# Designing a minibinder against a YhcG N-terminal domain-containing protein

The target is a YhcG N-terminal domain-containing protein from Bacteroidota.

Target sequence: MSNAKHMSKIIQDGDYNDLVSKISTRYTDGQYQAVRAVNIGLLDTYWQIGQYIVEFEQGGSERATYGKALINNLSDDLSVIHGKGFSRSNLIYMRLLYLEYPISEKPSHLLSWSHYVELLKIDDKLERNFYEQQSIIEKWSIPELKRQNN

Starting binder: MSLYEKLGFESEEEFREDQRLFLEDFEDNLEGFEELQASGELSEEQQEDVQLYIDSHRAMIAEIEEYLAQ

A model of the two together, with the target as the first chain:
């Protein structure tokens, strides 16, 4: 089997272009909101982008052929459109944010994106939820969160 | 399993290159929060929140910079 990156460069379809368009629109709206509001718009934006990515991955066998290459393609294409904000790591964490914090457990607006990136490094869901709650209650900084997790 | 393997990177070199872009993502977010703080339009509670977000992003930036310096 060829490298997932190689296969993804061969495939273009209208569903993928719609995904890129949806992400770009949400990002532009969220970036504007994040500049004017403390944190709230940024987290909601990243969560929604994660939702778009996950729903695309789940949308049928044709979309499954993207595999690992989806994030690479998105990073490249969105970076051309927007410049900053779409490293592969950032997109991976947005995807993980949605997966680990579904709509019934959406991220707290009291914590920053930096908090959620650190939390998402914790493999055990129960442990992660404990540290999220403690960070909210105690208003832990990133160094404090890292000390407590270690 | 290393962090880069957990995130699906094929090598540490590939991950390291991406971490330079990840750093820029946080620097951009930080700039936005700093501009908001400098506006002078925040309530006392909002100033406390934005300061936490600024401090947290600075800590993340330092973490990434420390990794890249190795």
């Amino acid at each position: 089997m060829s490298n997932a990156k190689h296969m993804s460069k061969i495939i273009q379809d209208g569903d993928y272009n719609d995904l890129v368009s949806k992400i770009s629109t949400r990002y532009t709206d969220g970036q504007y909101q994040a500049v004017r509001a403390v944190n709230i718009g940024l987290l909601d934006t990243y969560w929604q982008i994660g939702q778009y990515i996950v729903e695309f991955e789940q949308g049928g066998s044709e979309r499954a052929t993207y595999g690992k290459a989806l994030i690479n393609n998105l990073s490249d294409d969105l970076s051309v459109i927007h410049g900053k904000g779409f490293s592969r790591s950032n997109l991976i964490y947005m995807r993980l944010l949605y997966l680990e914090y579904p709509i019934s457990e959406k991220p707290s607006h009291l914590l920053s994106w930096s908090h959620y990136v650190e939390l998402l490094k914790i493999d055990d869901k129960l442990e992660r939820n404990f540290y999220e709650q403690q960070s909210i209650i105690e208003k832990w900084s990133i160094p404090e969160l890292k000390r407590q997790n270690n | 399993m290393s962090l880069y393997e957990k995130l699906g990177f094929e090598s540490e070199e590939e991950f390291r290159e991406d971490q330079r872009l990840f750093l820029e993502d946080f620097e951009d977010n930080l700039e936005g929060f700093e501009e908001l703080q400098a506006s002078g339009e925040l309530s006392e509670e909002q100033q406390e929140d934005v300061q936490l977000y600024i401090d947290s992003h600075r800590a993340m930036i330092a973490e990434i910079e420390e990794y890249l310096a190795q």

Every structure and outcome described here comes from computational prediction, and none has been measured.

## Round 1: L7H

Problem: L7, in the binder's first helix, rests against the target's I92 and Y93. What does L7H do?

Solution: The predicted effect is negative, so the starting binder remains the working design. Histidine only grazes those residues, and the binder's K6 loses its salt bridge to target D123. This greasy patch probably prefers a nonpolar partner.

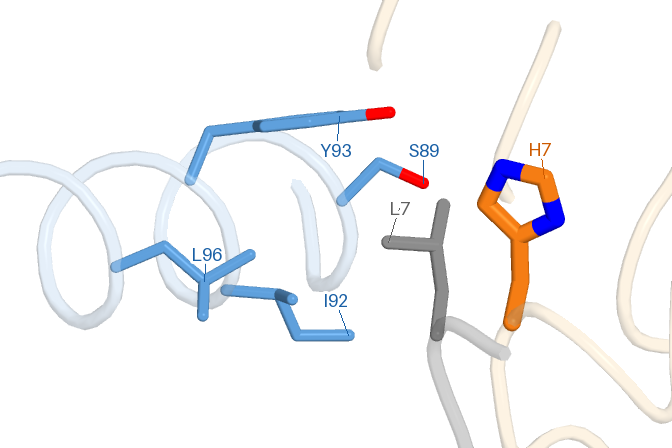
L7H beside target I92 and Y93, with the old side chain gray, the new one orange and target residues blue. These views use one predicted model apiece and draw its polar contacts as dashes; the text follows the consensus of the predictions, so the two can differ.

## Round 2: F33H + H57D

Problem: Binder F33, in helix 2, lies against target V38, N39 and L42, while H57, in helix 3, hydrogen-bonds to target S114. How does F33H + H57D fare?

Solution: The pair has a positive predicted effect and joins the working design. H33 merely brushes N39, and D57 hardly reaches S114. With the interface thinner, the contacts do not explain the gain.

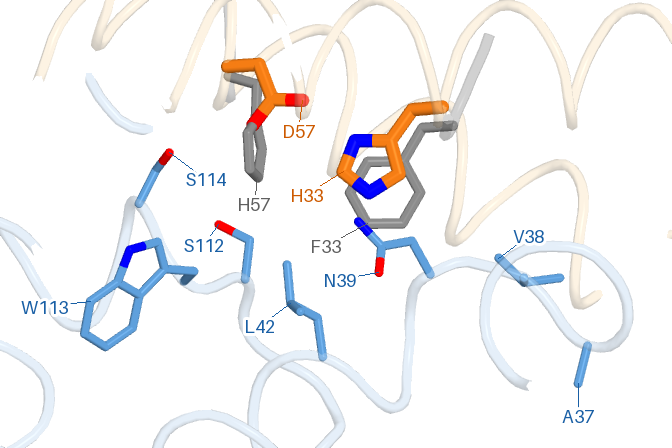
F33H + H57D with target V38, N39, L42 and S114.

## Round 3: D57H

Problem: Binder D57 sits at the edge of contact with target S114. What happens when D57H restores the histidine?

Solution: The predicted effect is negative, and D57 stays, even though histidine both touches and hydrogen-bonds to S114. This single edit shows that aspartate is favored here, for reasons the contacts do not reveal.

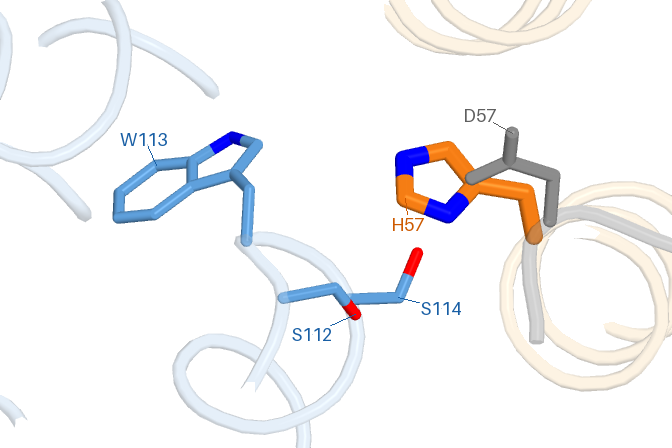
D57H near target S112, W113 and S114.

## Round 4: F9L + E14Y

Problem: F9, in a binder loop, covers target R88 and I92, and E14, in helix 2, forms a salt bridge with R88. Where does F9L + E14Y lead?

Solution: To a strongly negative predicted effect, and neither edit is kept. L9 touches only I92, while Y14 meets R88 without a charge to offer. The arginine loses both an aromatic neighbor and an acidic partner, and either loss could matter.

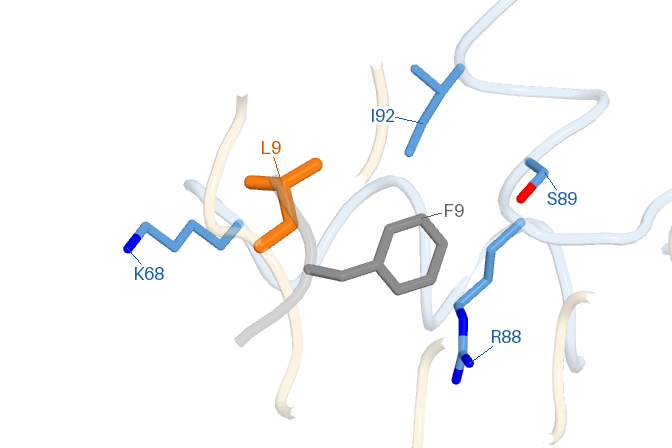
F9L with target R88, S89 and I92.

## Round 5: H33F + L52F

Problem: Binder H33 brushes target N39, and L52, in helix 3, leans on target H115. What comes of H33F + L52F?

Solution: Both enter the working design, as the predicted effect is positive. F33 settles against V38 and N39, and F52 keeps the contact with H115. Broad nonpolar rings may cover these surfaces better, though the credit cannot be divided.

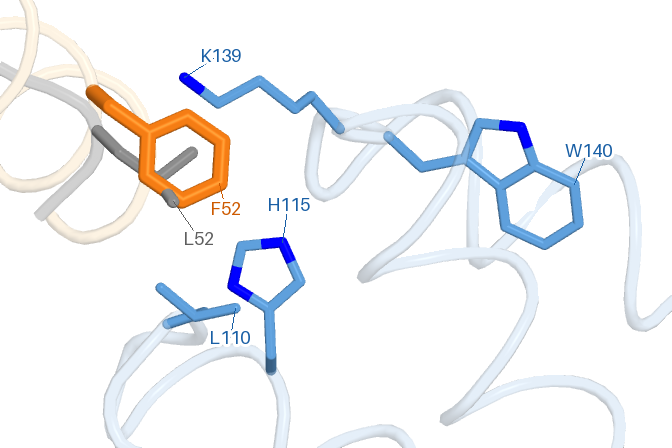
L52F among target L110, H115, K139 and W140.

## Round 6: D28T + F52P

Problem: Binder D28, in helix 2, touches target K84, and F52 lies against target H115. How does D28T + F52P compare?

Solution: Its predicted effect is negative, so the pair is dropped. T28 scarcely meets K84, and P52 has no consistent target contact. Proline also lacks the backbone NH that a helix uses for hydrogen bonding, so it may distort helix 3.

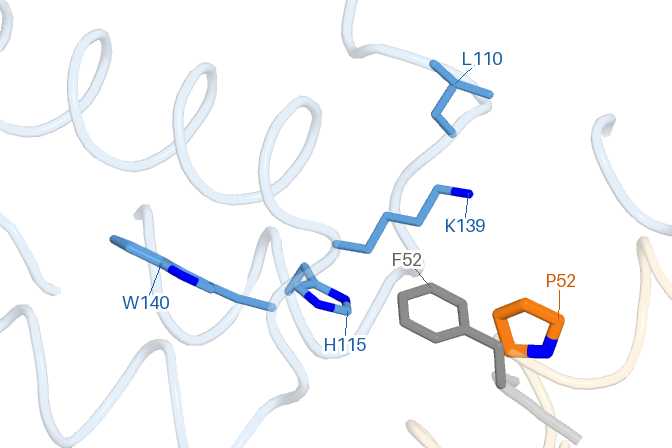
F52P near target H115, K139 and W140.

## Round 7: D25N + Y53K

Problem: Binder D25, in helix 2, hydrogen-bonds to the target's G85–S87 backbone and S87 side chain. Y53, in helix 3, touches target V35 and N39. What does D25N + Y53K do?

Solution: The predicted effect is about neutral, and the working design stands. N25 gives up the backbone bonds but retains one to S87. K53 keeps N39 and bonds to the backbone of target H109. Gains and losses may cancel.

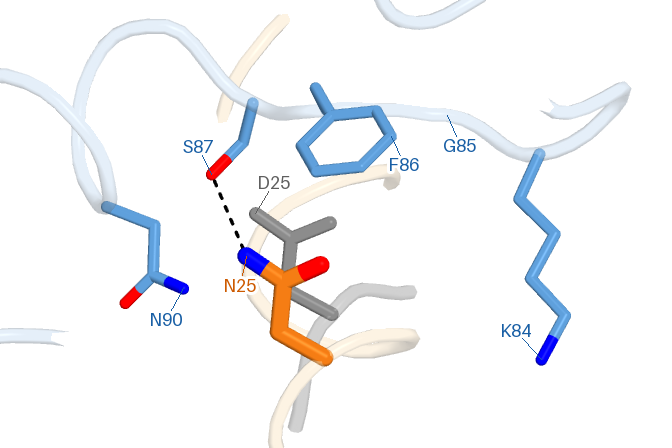
D25N beside target G85, F86, S87 and N90.

## Round 8: F52Q + S56K

Problem: Binder F52 contacts target H115, and S56, a turn further along, has a backbone hydrogen bond with target S114. What follows from F52Q + S56K?

Solution: A large negative predicted effect rules the pair out. Q52 leaves H115 and only skims K139, while K56 presses against S114 and H115 without the backbone bond. Losing the ring, crowding a small residue's site, or both could be responsible.

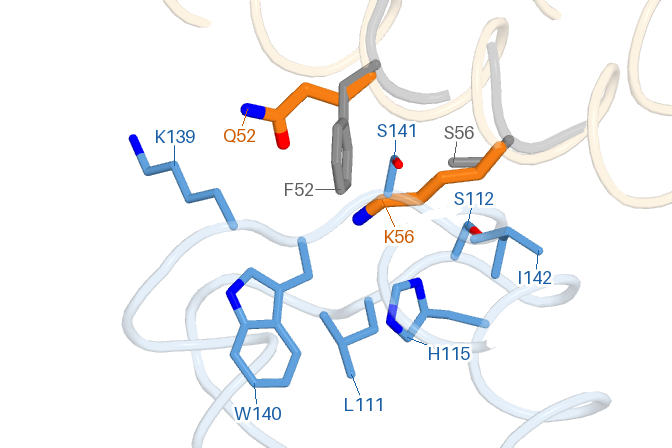
F52Q + S56K with target H115, K139, W140 and I142.

## Round 9: D18T

Problem: Binder D18, in helix 2, hydrogen-bonds to the backbone of target R88 and S89, and to the S89 side chain. What is the effect of D18T?

Solution: The predicted effect is strongly negative, so D18 stays. Threonine still touches R88 but makes none of those bonds. R88 and S89 begin a target helix, where exposed backbone NH groups welcome a carboxylate, and threonine probably cannot supply that cap.

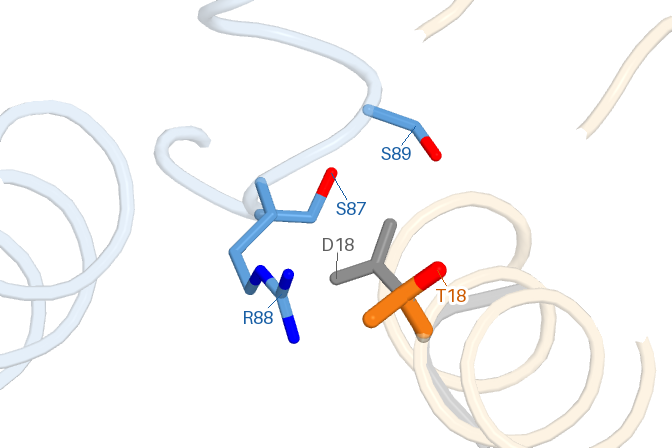
D18T next to target S87, R88 and S89.

## Round 10: F26W + D49N

Problem: Binder F26, in helix 2, sits against target W113 and S114, and D49, in helix 3, forms a salt bridge with target R36. How does F26W + D49N fare?

Solution: The pair is set aside with a negative predicted effect. N49 loses the bridge. W26 extends to target V117, but the binder's F22 loses its own contact there, suggesting that the larger ring displaces a neighbor.

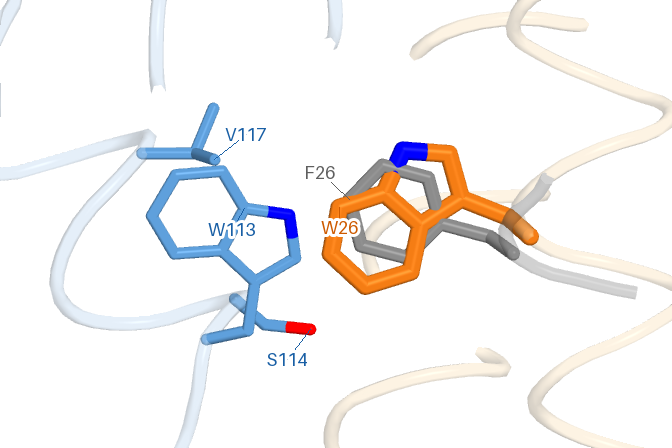
F26W against target W113, S114 and V117.

## Round 11: F15Y + F22H

Problem: In binder helix 2, F15 grazes target S89, while F22 nestles among target S89, N90, Y93 and V117. What does F15Y + F22H bring?

Solution: The predicted effect is negative, and both phenylalanines remain. Y15 is as peripheral as F15 was. H22 gains a hydrogen bond to S87 but loses Y93 and V117, and that lost nonpolar contact is the likelier cause.

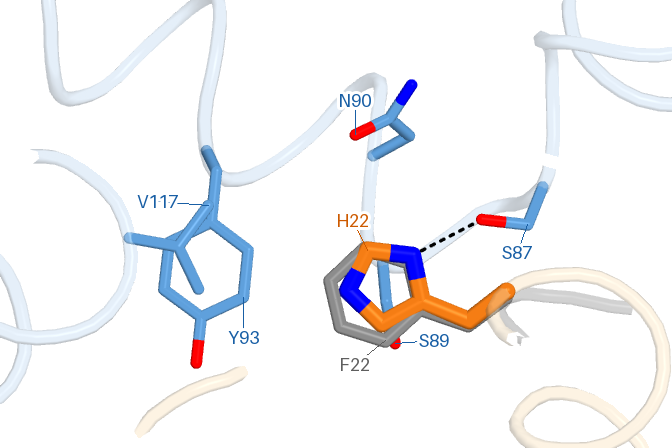
F22H with target S87, S89, N90, Y93 and V117.

## Round 12: F22K + Y53N

Problem: Binder F22 reaches target Y93 and V117, and Y53 touches target V35 and N39. What happens with F22K + Y53N?

Solution: Neither is kept, given a strongly negative predicted effect. K22 only skims the site that the ring filled, and N53 makes just a faint contact with S112. A flexible, charged chain probably suits the partly nonpolar site poorly, though both edits remove packing.

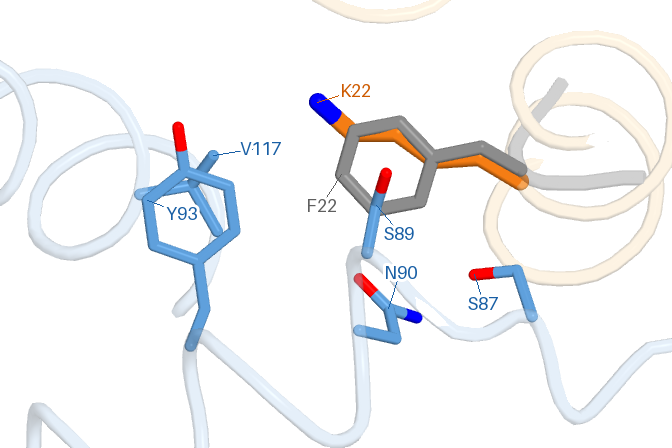
F22K with target S89, N90, Y93 and V117.

## Round 13: F22D + Q46F

Problem: Binder F22 spans target S89, N90, Y93 and V117, and Q46, in helix 3, touches target V35. How does F22D + Q46F turn out?

Solution: The predicted effect is large and negative, leaving the working design unchanged. D22 hydrogen-bonds to S87 but abandons the ring's contacts, and F46 meets target Q31 instead of V35. Again, a new polar bond seems a poor trade for nonpolar packing.

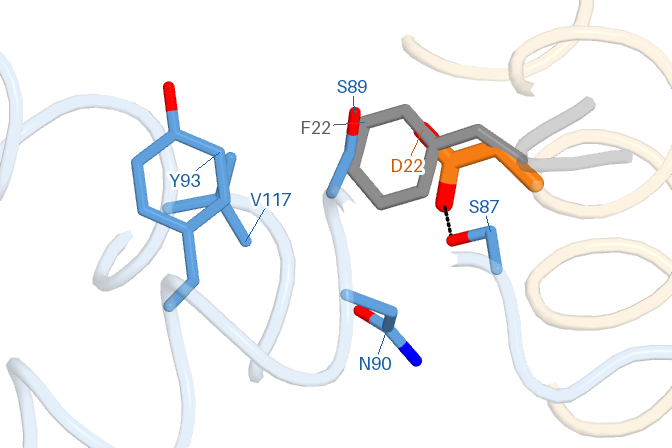
F22D near target S87, Y93 and V117.

## Round 14: D49T

Problem: Binder D49 pairs with target R36 in a salt bridge. What does D49T do alone?

Solution: The predicted effect is essentially neutral, and D49 is retained. Threonine has no lasting target contact, so the bridge appears dispensable. This hints that F26W caused the setback in round 10, although asparagine at 49 is never tested alone.

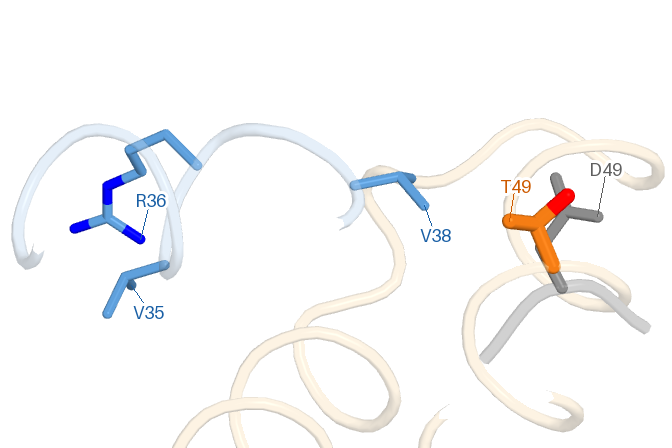
D49T near target V35, R36 and V38.

## Round 15: N29I

Problem: Binder N29, in helix 2, makes only glancing contact with target L42, Y46 and W113. What is the result of N29I?

Solution: A positive predicted effect carries I29 into the working design. Isoleucine packs against L42 and Y46. These hydrophobic neighbors probably favor a branched hydrocarbon over an amide, which is costly to remove from water.

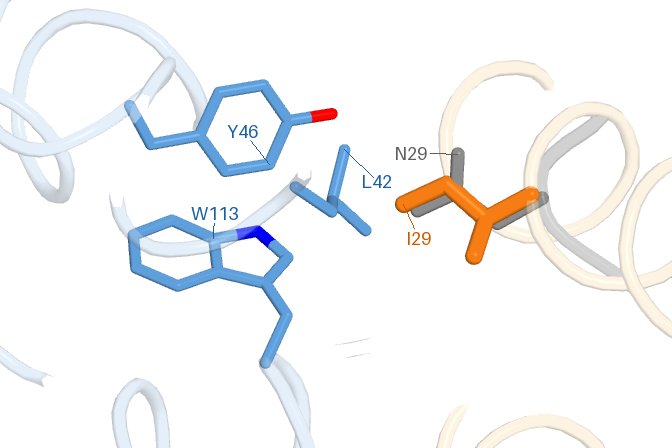
N29I facing target L42, Y46 and W113.

## Round 16: E14N + F22Q

Problem: Binder E14 forms a salt bridge with target R88, and F22 sits among target S89, N90, Y93 and V117. How does E14N + F22Q compare?

Solution: The predicted effect is strongly negative, and the pair is discarded. N14 loses touch with the target. Q22 contacts S89 and hydrogen-bonds to N90 but misses Y93 and V117. Both the lost charge pair and the lost packing may contribute.

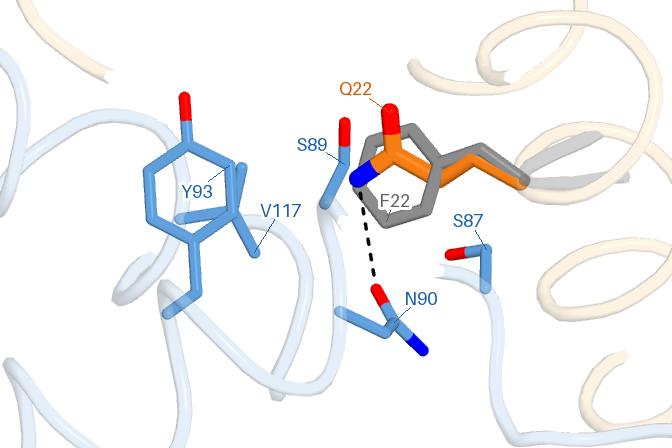
F22Q with target S89, N90, Y93 and V117.

## Round 17: K6L + E63N

Problem: Binder K6, in helix 1, forms a salt bridge with target D123. E63, in helix 3, bridges to target K121 and K146 but lies near the like-charged E118. What does K6L + E63N do?

Solution: On balance the predicted effect is negative, so both charges stay. L6 makes no regular target contact, and N63 only brushes I142 and K146. The lost bridges apparently outweigh any relief from repulsion.

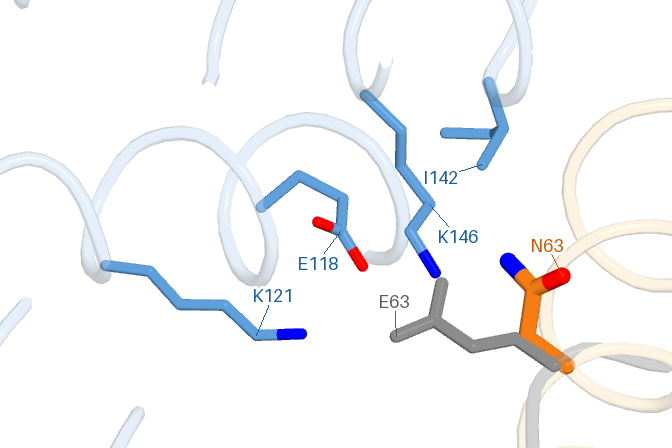
E63N among target E118, K121, I142 and K146.

## Round 18: K6R

Problem: Binder K6 pairs with target D123. What changes with K6R?

Solution: Very little: the predicted effect is neutral, and K6 remains. Arginine preserves the salt bridge and adds a hydrogen bond to the backbone of target K121. Either basic side chain seems to serve.

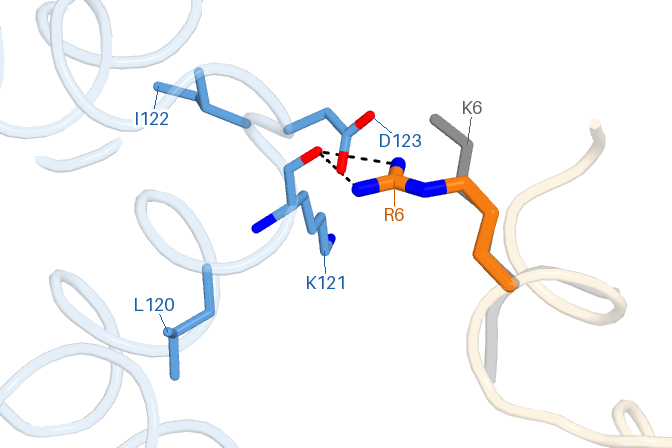
K6R beside target K121 and D123.

## What this target wants

The best design is the working design from round 15. It carries N29I + L52F + H57D, and its predicted effect relative to the start is strongly positive, with a confidently modelled interface.

Final binder: MSLYEKLGFESEEEFREDQRLFLEDFEDILEGFEELQASGELSEEQQEDVQFYIDSDRAMIAEIEEYLAQ

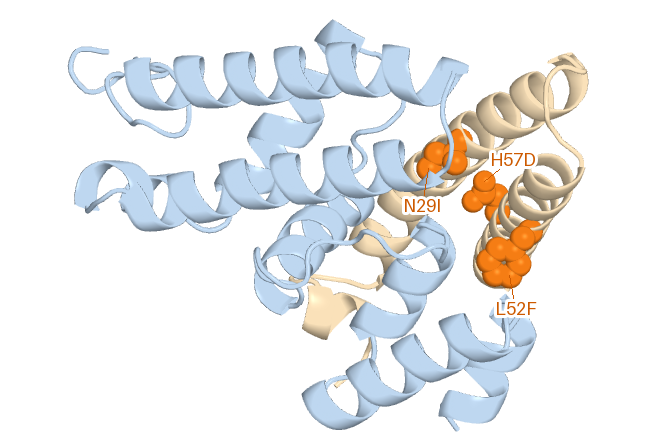
The final complex, with the target pale blue, the binder pale orange and the side chains that differ from the start as orange spheres.

The predictions favor nonpolar side chains over the target's hydrophobic patches: binder L7 against I92 and Y93, F22 against Y93 and V117, and I29 against L42 and Y46. Every polar replacement of F22 fares worse, although each comes with a second edit. Phenylalanine is also favored at binder positions 9, 26, 33 and 52, again on evidence from paired edits.

Among the binder's polar residues, the clearest case is D18, which bonds to the backbone of target R88 and S89. Aspartate also beats histidine at 57 and, in the final model, hydrogen-bonds to target S114. Paired edits support an acid at 14 for target R88, an acid at 63 for target K121 and K146, and a base at 6 for target D123. The charge at 49 appears optional.

The predictions argue against removing the carboxylate at 18 or trading nonpolar packing for an extra hydrogen bond. More tentatively, they disfavor proline in helix 3 and bulkier side chains at 26 and 56.